# Shaping a minibinder for a GAF domain protein

A phenylalanine sits in a surface loop of our target, a GAF domain-containing protein from Silvanigrellales, with a second phenylalanine on a nearby strand and charged residues around them. This is the site our 93-residue helical minibinder faces. Every structure and every change in binding described here comes from computation, and none has been measured.

The target sequence, which may be one domain of the full protein: MIDSYLSSETDWLAQICNVTALLYESLREINWLGFYLLKEKELILGPFQGKMACTRIALDKGVCGAAATQLKTLRVDNVHKFEGHIACDSATFSELVIPLFYPNRKPAIETLIGVLDIDSPVFARFSETDQKGLEKIAELISSKISFPNAPKLFE

The starting binder: SGLSEEELRKAALEEELREVLREVTRLYIALMKSKDPRERARIVRQLYRLLRRMLRIGKKLGDWKEEQGKVDVARDLIREIMRKAREEAAAAN

The two are predicted to dock like this:
């Protein structure tokens, strides 16, 4: 489904906008799903579904910032116990944040596209199985969508 | 192809865990909104019953490690919510 859509549309912004909508419709018991894209030294709000959100997230703030700096997925069962949590959406109780990297490169800040951020109004919504499945989807997204400003490490 | 009896039992316990987490979340929201000591005490009693339910689910799950991890998360959430409610009640006095 996502794979066939990504093959038919070539514009990266159009691709990620509809992928965002498709993922949001596909997941039960979430209240926000979207992308924050790395621009210089902060995460900038990209396409999303849900209520208005923070437009900018510093790399040292929130679950999104932590996932970006740690270069790994963070699965938070209770956002209210997360140090440095940003209350962009007060209805959120659990959160899953998956970093996206340019394909065929080692995870690093220089190869980081941004993060996929998924919020839920229920404690501990995301299991290890959910995380693994969504990580595979994030890899598909990063491999099929030609995000702008690829790092100069590609020669 | 049908699920084995073991797979059906695991699925039922996982659904029961999800239901408990939904109830814990609803009770947490109700506790955050309530200033009535009688209502708050009722919510804490309901949380205690959910805690006991989680302990029973944990016994039924035996050595299924992933599912035990989910029980541990739910148990710790319930304990923390009750602890915070007691601290707020003490501070209000």
């Amino acid at each position: 489904m996502i794979d066939s859509y990504l093959s038919s549309e070539t514009d990266w912004l159009a691709q990620i906008c509809n992928v965002t909508a498709l993922l949001y419709e596909s997941l039960r018991e979430i209240n926000w799903l979207g992308f924050y894209l790395l621009k210089e030294k902060e995460l900038i709000l990209g396409p999303f579904q849900g209520k208005m959100a923070c437009t900018r997230i510093a790399l040292d703030k929130g679950v999104c910032g932590a996932a970006a700096t740690q270069l790994k997925t963070l699965r938070v069962d209770n956002v209210h116990k997360f140090e440095g949590h940003i209350a962009c959406d007060s209805a959120t109780f659990s959160e899953l944040v998956i970093p996206l990297f340019y394909p065929n490169r080692k995870p690093a800040i220089e190869t980081l596209i941004g993060v996929l951020d998924i919020d839920s109004p229920v404690f501990a919504r995301f299991s290890e199985t959910d995380q693994k499945g969504l990580e595979k989807i994030a890899e598909l997204i990063s491999s099929k969508i030609s995000f702008p400003n690829a790092p100069k490490l590609f020669e | 192809s049908g699920l084995s009896e073991e797979e059906l039992r695991k699925a039922a316990l996982e659904e029961e865990l999800r239901e408990v987490l939904r109830e814990v979340t609803r009770l947490y929201i109700a506790l955050m909104k309530s200033k009535d000591p009688r209502e708050r005490a009722r919510i804490v009693r309901q949380l205690y019953r959910l805690l006991r339910r989680m302990l029973r689910i944990g016994k039924k799950l035996g050595d299924w490690k992933e599912e035990q991890g989910k029980v541990d998360v739910a148990r710790d959430l319930i304990r923390e919510i009750m602890r915070k409610a007691r601290e707020e009640a003490a501070a209000a006095n």

The loop phenylalanine is the target's F123, and its partner on the strand is F93. At the start, the binder meets them with V24, T25, Y28 and I29 on helix 1, while helix 3 reaches the target's D77, N78 and F123. Each trial modifies the reference, meaning the best design so far, and is compared with it.

## Trial 1: L77E

L77E is expected to hurt binding. In the reference, the binder's L77 on helix 3 rests against target residues N78 and F123, but the glutamate variant cannot be placed on the target with confidence. A likely reason is that a carboxylate, which is costly to pull out of water, makes a poor substitute for leucine beside an aromatic ring. Leucine stays.

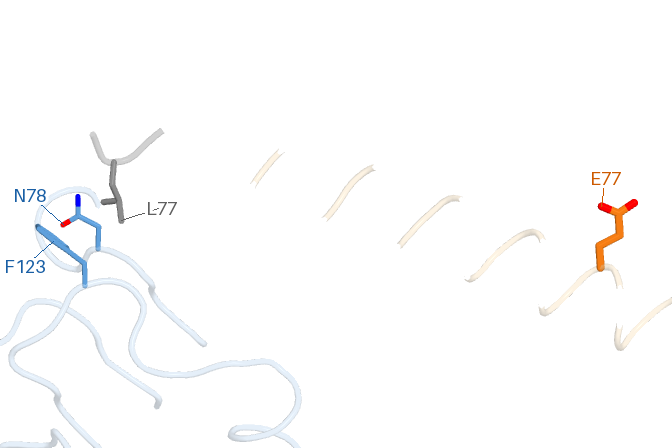
L77E laid onto the earlier design's pose near target N78 and F123, with the old side chain in gray, the new one in orange and target residues in blue. Throughout, dashed lines are the polar contacts of just the one model drawn; the discussion ignores those that don't recur across predictions.

## Trial 2: V24D

With V24D, computed binding goes down. The binder's V24 on helix 1 normally touches the target's F123, and aspartate leaves the prediction without a reliable complex. Putting a charge against that ring probably sacrifices a hydrophobic contact and offers nothing in return, so valine remains.

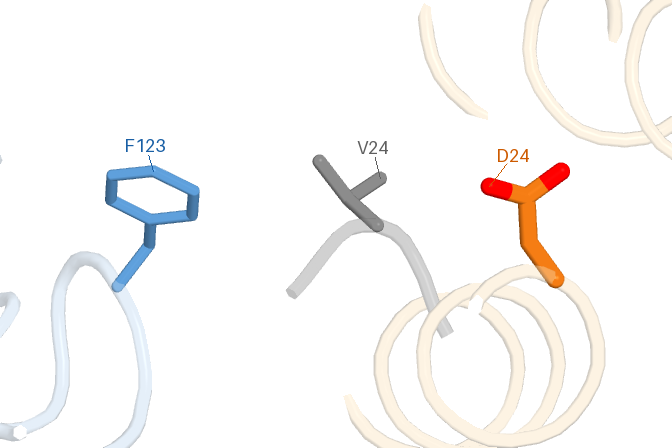
V24D laid onto the earlier design's pose, beside target F123.

## Trial 3: R22K/E80L

R22K/E80L comes out about level with the reference in the prediction. On helix 1, lysine preserves the arginine's salt bridge to target E29 and adds a contact with target V122. On helix 3, L80 leans on the target's K81, which the glutamate only grazed. The binder's R18 also reaches target E29, and its E66 no longer sits near the negative charge of target E128. These changes add up to no clear gain, and neither substitution is kept.

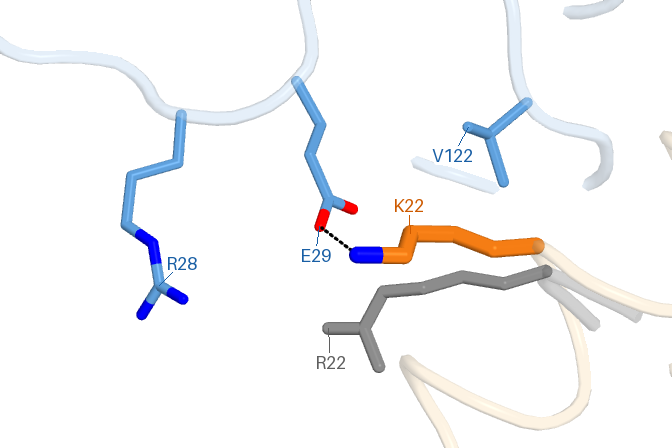
R22K with target residues R28, E29 and V122.

## Trial 4: E67L

E67L is expected to be a stronger binder. Neither glutamate nor leucine at this helix 3 position makes a steady contact with the target, so direct contacts do not explain the result. Next door, the binder's E66 gains a hydrogen bond to target S127 and loses its unfavorable closeness to target E128. Leucine may help by settling this stretch of helix, though that is only an inference. The variant becomes the reference.

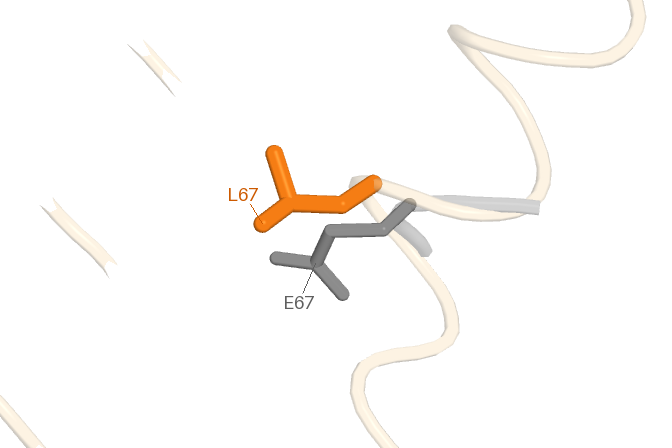
E67L, with no target residue close enough to be drawn.

## Trial 5: V73D

The V73D variant scores below the reference in predicted binding. The binder's V73 on helix 3 lies against the target's D77, and with aspartate in its place the binding arrangement becomes uncertain. Bringing two carboxylates together is a plausible penalty in this particular design. The reference is unchanged.

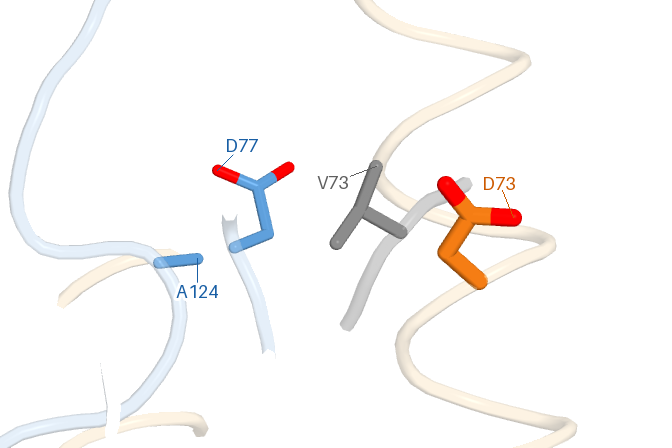
V73D with target residues D77 and A124.

## Trial 6: T25L

Computed binding drops sharply with T25L. The binder's T25, on helix 1, nestles among target F93, V122 and F123 and hydrogen-bonds to the backbone of F123. No dependable pose emerges for the leucine variant. Leucine is larger and has no hydroxyl, so it probably both crowds the spot and forfeits the hydrogen bond. Threonine is retained.

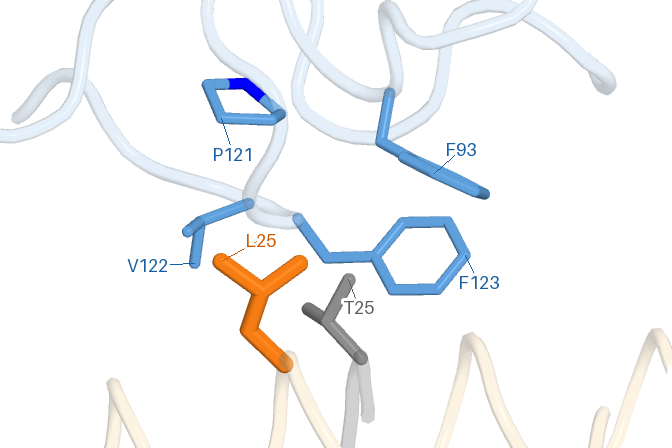
T25L laid onto the earlier design's pose, among target F93, P121, V122 and F123.

## Trial 7: L21W

L21W comes out behind in the prediction. The binder's L21 on helix 1 touches A124 in the target loop, whereas the tryptophan variant finds no convincing fit. A broad, rigid indole may be too much to accommodate against the loop, and the substitution is dropped.

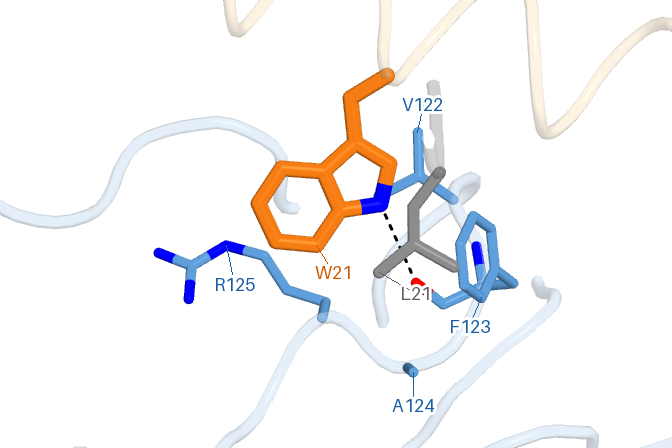
L21W with target V122, F123, A124 and R125.

## Trial 8: I29W

I29W is expected to be a much weaker binder. Isoleucine at this helix 1 position sits against the target's F93, and tryptophan leaves the complex poorly defined. Two aromatic rings can pair well, but only when there is room, and here the extra bulk probably keeps the helix from seating. Isoleucine stays.

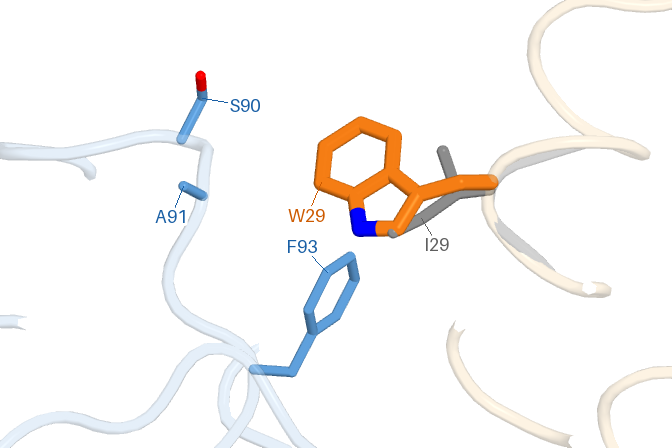
I29W with target S90, A91 and F93.

## Trial 9: Y28L/V73D

Y28L/V73D scores above the reference in predicted binding. On helix 1, L28 keeps the tyrosine's contacts with target F93 and F123. On helix 3, D73 touches target D77, as valine did, and now F123 too, despite the repulsion between the aspartates.

The surrounding contacts shift as well. The binder's E66 gains a salt bridge to target R75, although it is again near target E128, and the binder's K70 approaches the positive charge of R75. Binder residues L21, R22 and T25 lose packing against target A124, V122 and F123, respectively.

V73D alone fell behind this same reference in trial 5, so Y28L makes the difference when aspartate is present. Perhaps the smaller leucine lets the helices settle in a way that accommodates the charge. Y28L is not tested alone, so whether D73 helps is unknown. Both substitutions carry forward.

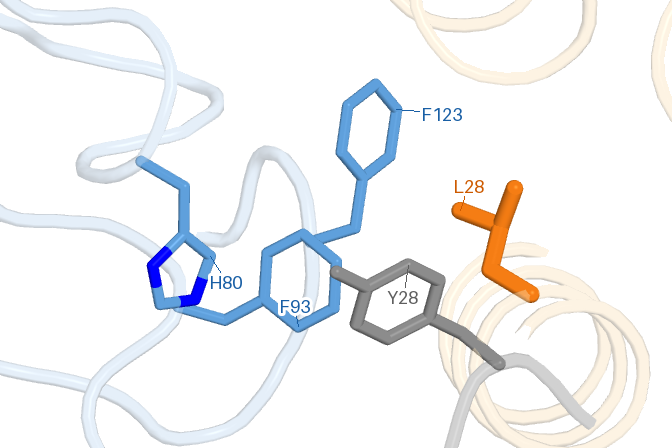
Y28L with target H80, F93 and F123.

## Trial 10: E15H/L21M

E15H/L21M lowers computed binding. Both positions lie on helix 1. Histidine gives up the salt bridge between the binder's E15 and target R28, while methionine makes fuller contact with target F123 and A124 than the leucine, which now only brushes the loop. On helix 3, D73 gains a salt bridge to target K81 and K70 loses one to target D77. The lost charge pairs may outweigh the gains, but the two substitutions cannot be judged separately. Neither is adopted.

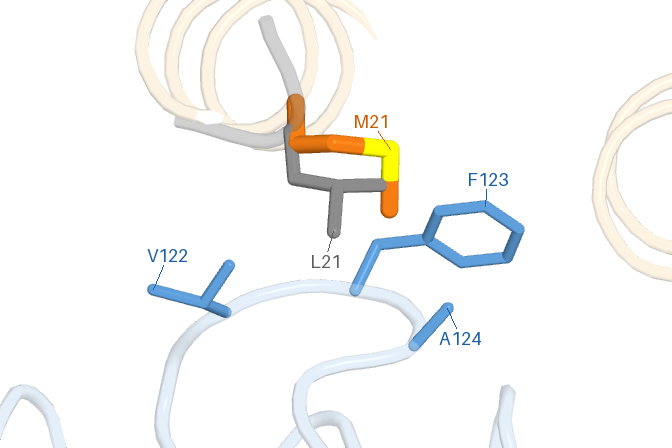
L21M with target V122, F123 and A124.

## Trial 11: L21A

L21A is expected to hurt binding badly. The binder's L21 only skims target V122, F123 and A124, yet trimming it to alanine leaves no trustworthy pose. Such light contacts do not explain so large a loss. Leucine may shield the edge of the interface or support the binder's own fold. With tryptophan also faring poorly, a medium-sized side chain seems to suit this position, and leucine remains.

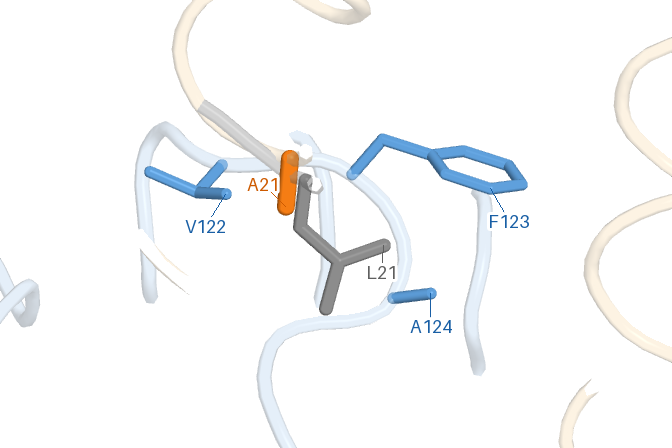
L21A with target V122, F123 and A124.

## Trial 12: T25Y

T25Y falls far behind in the prediction. In the current reference, the binder's T25 touches target F93 and V122 and still hydrogen-bonds to the backbone of F123. The tyrosine variant cannot be docked reliably. Tyrosine has a hydroxyl, but carries it at the far end of a large ring. Together with T25L, this suggests a tight space that needs a short side chain with its polar group near the helix. The reference stands.

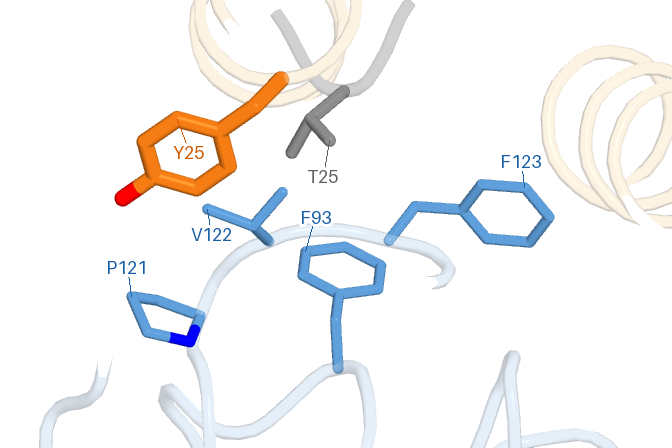
T25Y with target F93, P121, V122 and F123.

## Trial 13: L77Y

Computed binding goes up with L77Y. The binder's L77, on helix 3, by now contacts target F93, and tyrosine instead lies against target N78, H80 and K81. The binder's D73 gains a backbone hydrogen bond with K81, while its K70 loses a hydrogen bond to the backbone of target A124. An aromatic ring offers a broad, uncharged face to a histidine and the stem of a lysine, which may be why it suits a position where glutamate did not. This variant is the new reference.

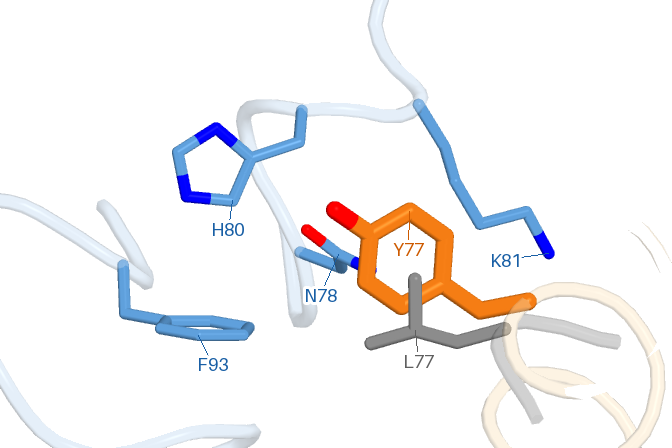
L77Y with target N78, H80, K81 and F93.

## Trial 14: G69R

G69R leaves computed binding essentially unchanged. Glycine at this helix 3 position has no steady target contact, and arginine brings a positive charge near the target's R75. The binder's K70 trades its salt bridge with target D77 for simple packing and regains its hydrogen bond to the backbone of target A124. The binder's D73 loses its backbone hydrogen bond with target K81. Gains and losses may cancel, and glycine is kept.

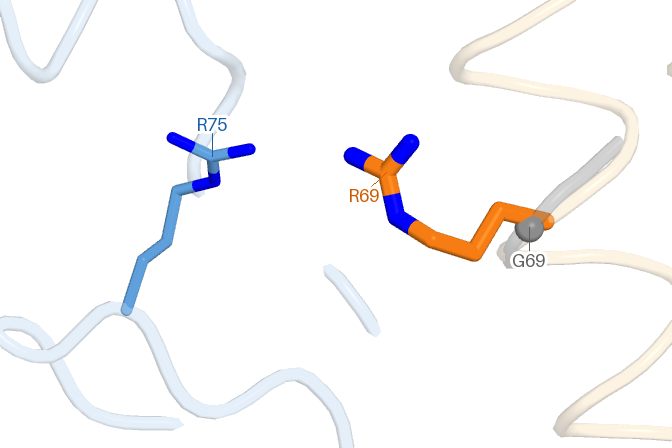
G69R beside target R75.

## Trial 15: A74L

The A74L variant is expected to be a weaker binder. Both alanine and leucine at this helix 3 position touch the target's F123. With leucine, however, the binder's L28 loses contact with that ring, and its E66 stops packing against target S127 and E128. The larger side chain seems to act as a wedge, displacing contacts on both helices. Alanine stays.

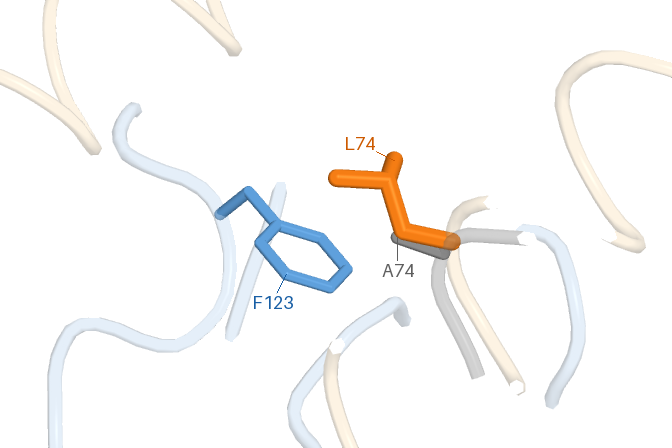
A74L beside target F123.

## Trial 16: R18M/Y77F

R18M/Y77F comes out ahead in the prediction. On helix 1, methionine removes a positive charge that sat near target R28 and makes contact with target E29 and R125. On helix 3, phenylalanine keeps the tyrosine's contacts with target H80 and K81 but lets go of N78. The binder's M32 also reaches target F93, while its R22 now lies near the like-charged target R28. Relieved repulsion and added packing could both contribute, but neither substitution can be credited alone. Both are kept.

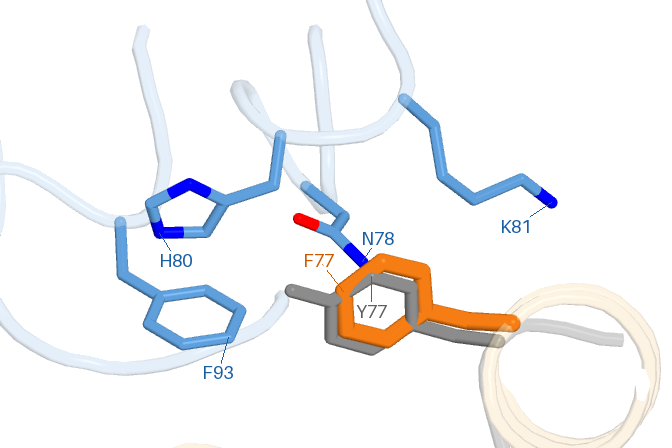
Y77F with target N78, H80, K81 and F93.

## The best design

The trial 16 variant is the best overall and carries R18M/Y28L/E67L/V73D/L77F relative to the start. It scores far above the starting binder in predicted binding, and its interface is modelled with confidence.

Its sequence: SGLSEEELRKAALEEELMEVLREVTRLLIALMKSKDPRERARIVRQLYRLLRRMLRIGKKLGDWKELQGKVDDARDFIREIMRKAREEAAAAN

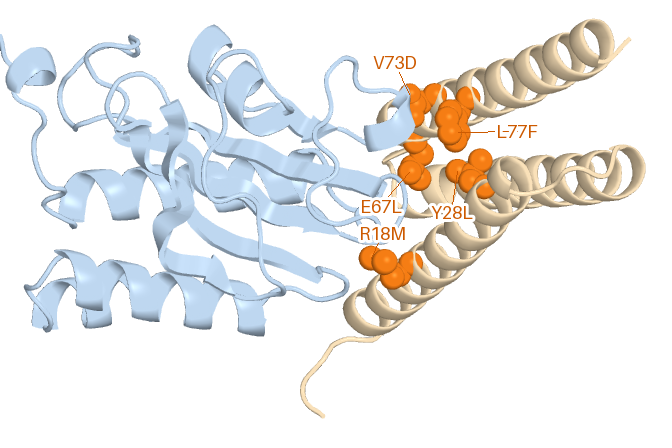
The whole final complex, with the target in pale blue, the binder in pale orange and side chains that differ from the start as orange spheres.

## What this target wants

The predictions favor a closely fitted, mostly hydrophobic surface around the target's F93 and F123, supplied by binder residues V24, L28, I29, M32 and A74. Within it, binder position 25 calls for a small polar side chain, with threonine hydrogen-bonding to the F123 backbone. At the margins, they favor leucine at binder position 21 and an aromatic ring at 77, facing target H80 and K81.

Salt bridges frame this core in the best model: binder E15 with target R28, binder R22 with target E29, binder K70 with target D77, and binder D73 with target K81. That aspartate is favored only in the company of L28. Leucine at binder position 67 is also preferred, although it makes no steady target contact.

The predictions argue against extra bulk at binder positions 21, 25, 29 and 74, against shrinking 21 to alanine, and against acidic side chains at 24 and 77. Around the two phenylalanines, they favor side chains that fit the available space over larger ones.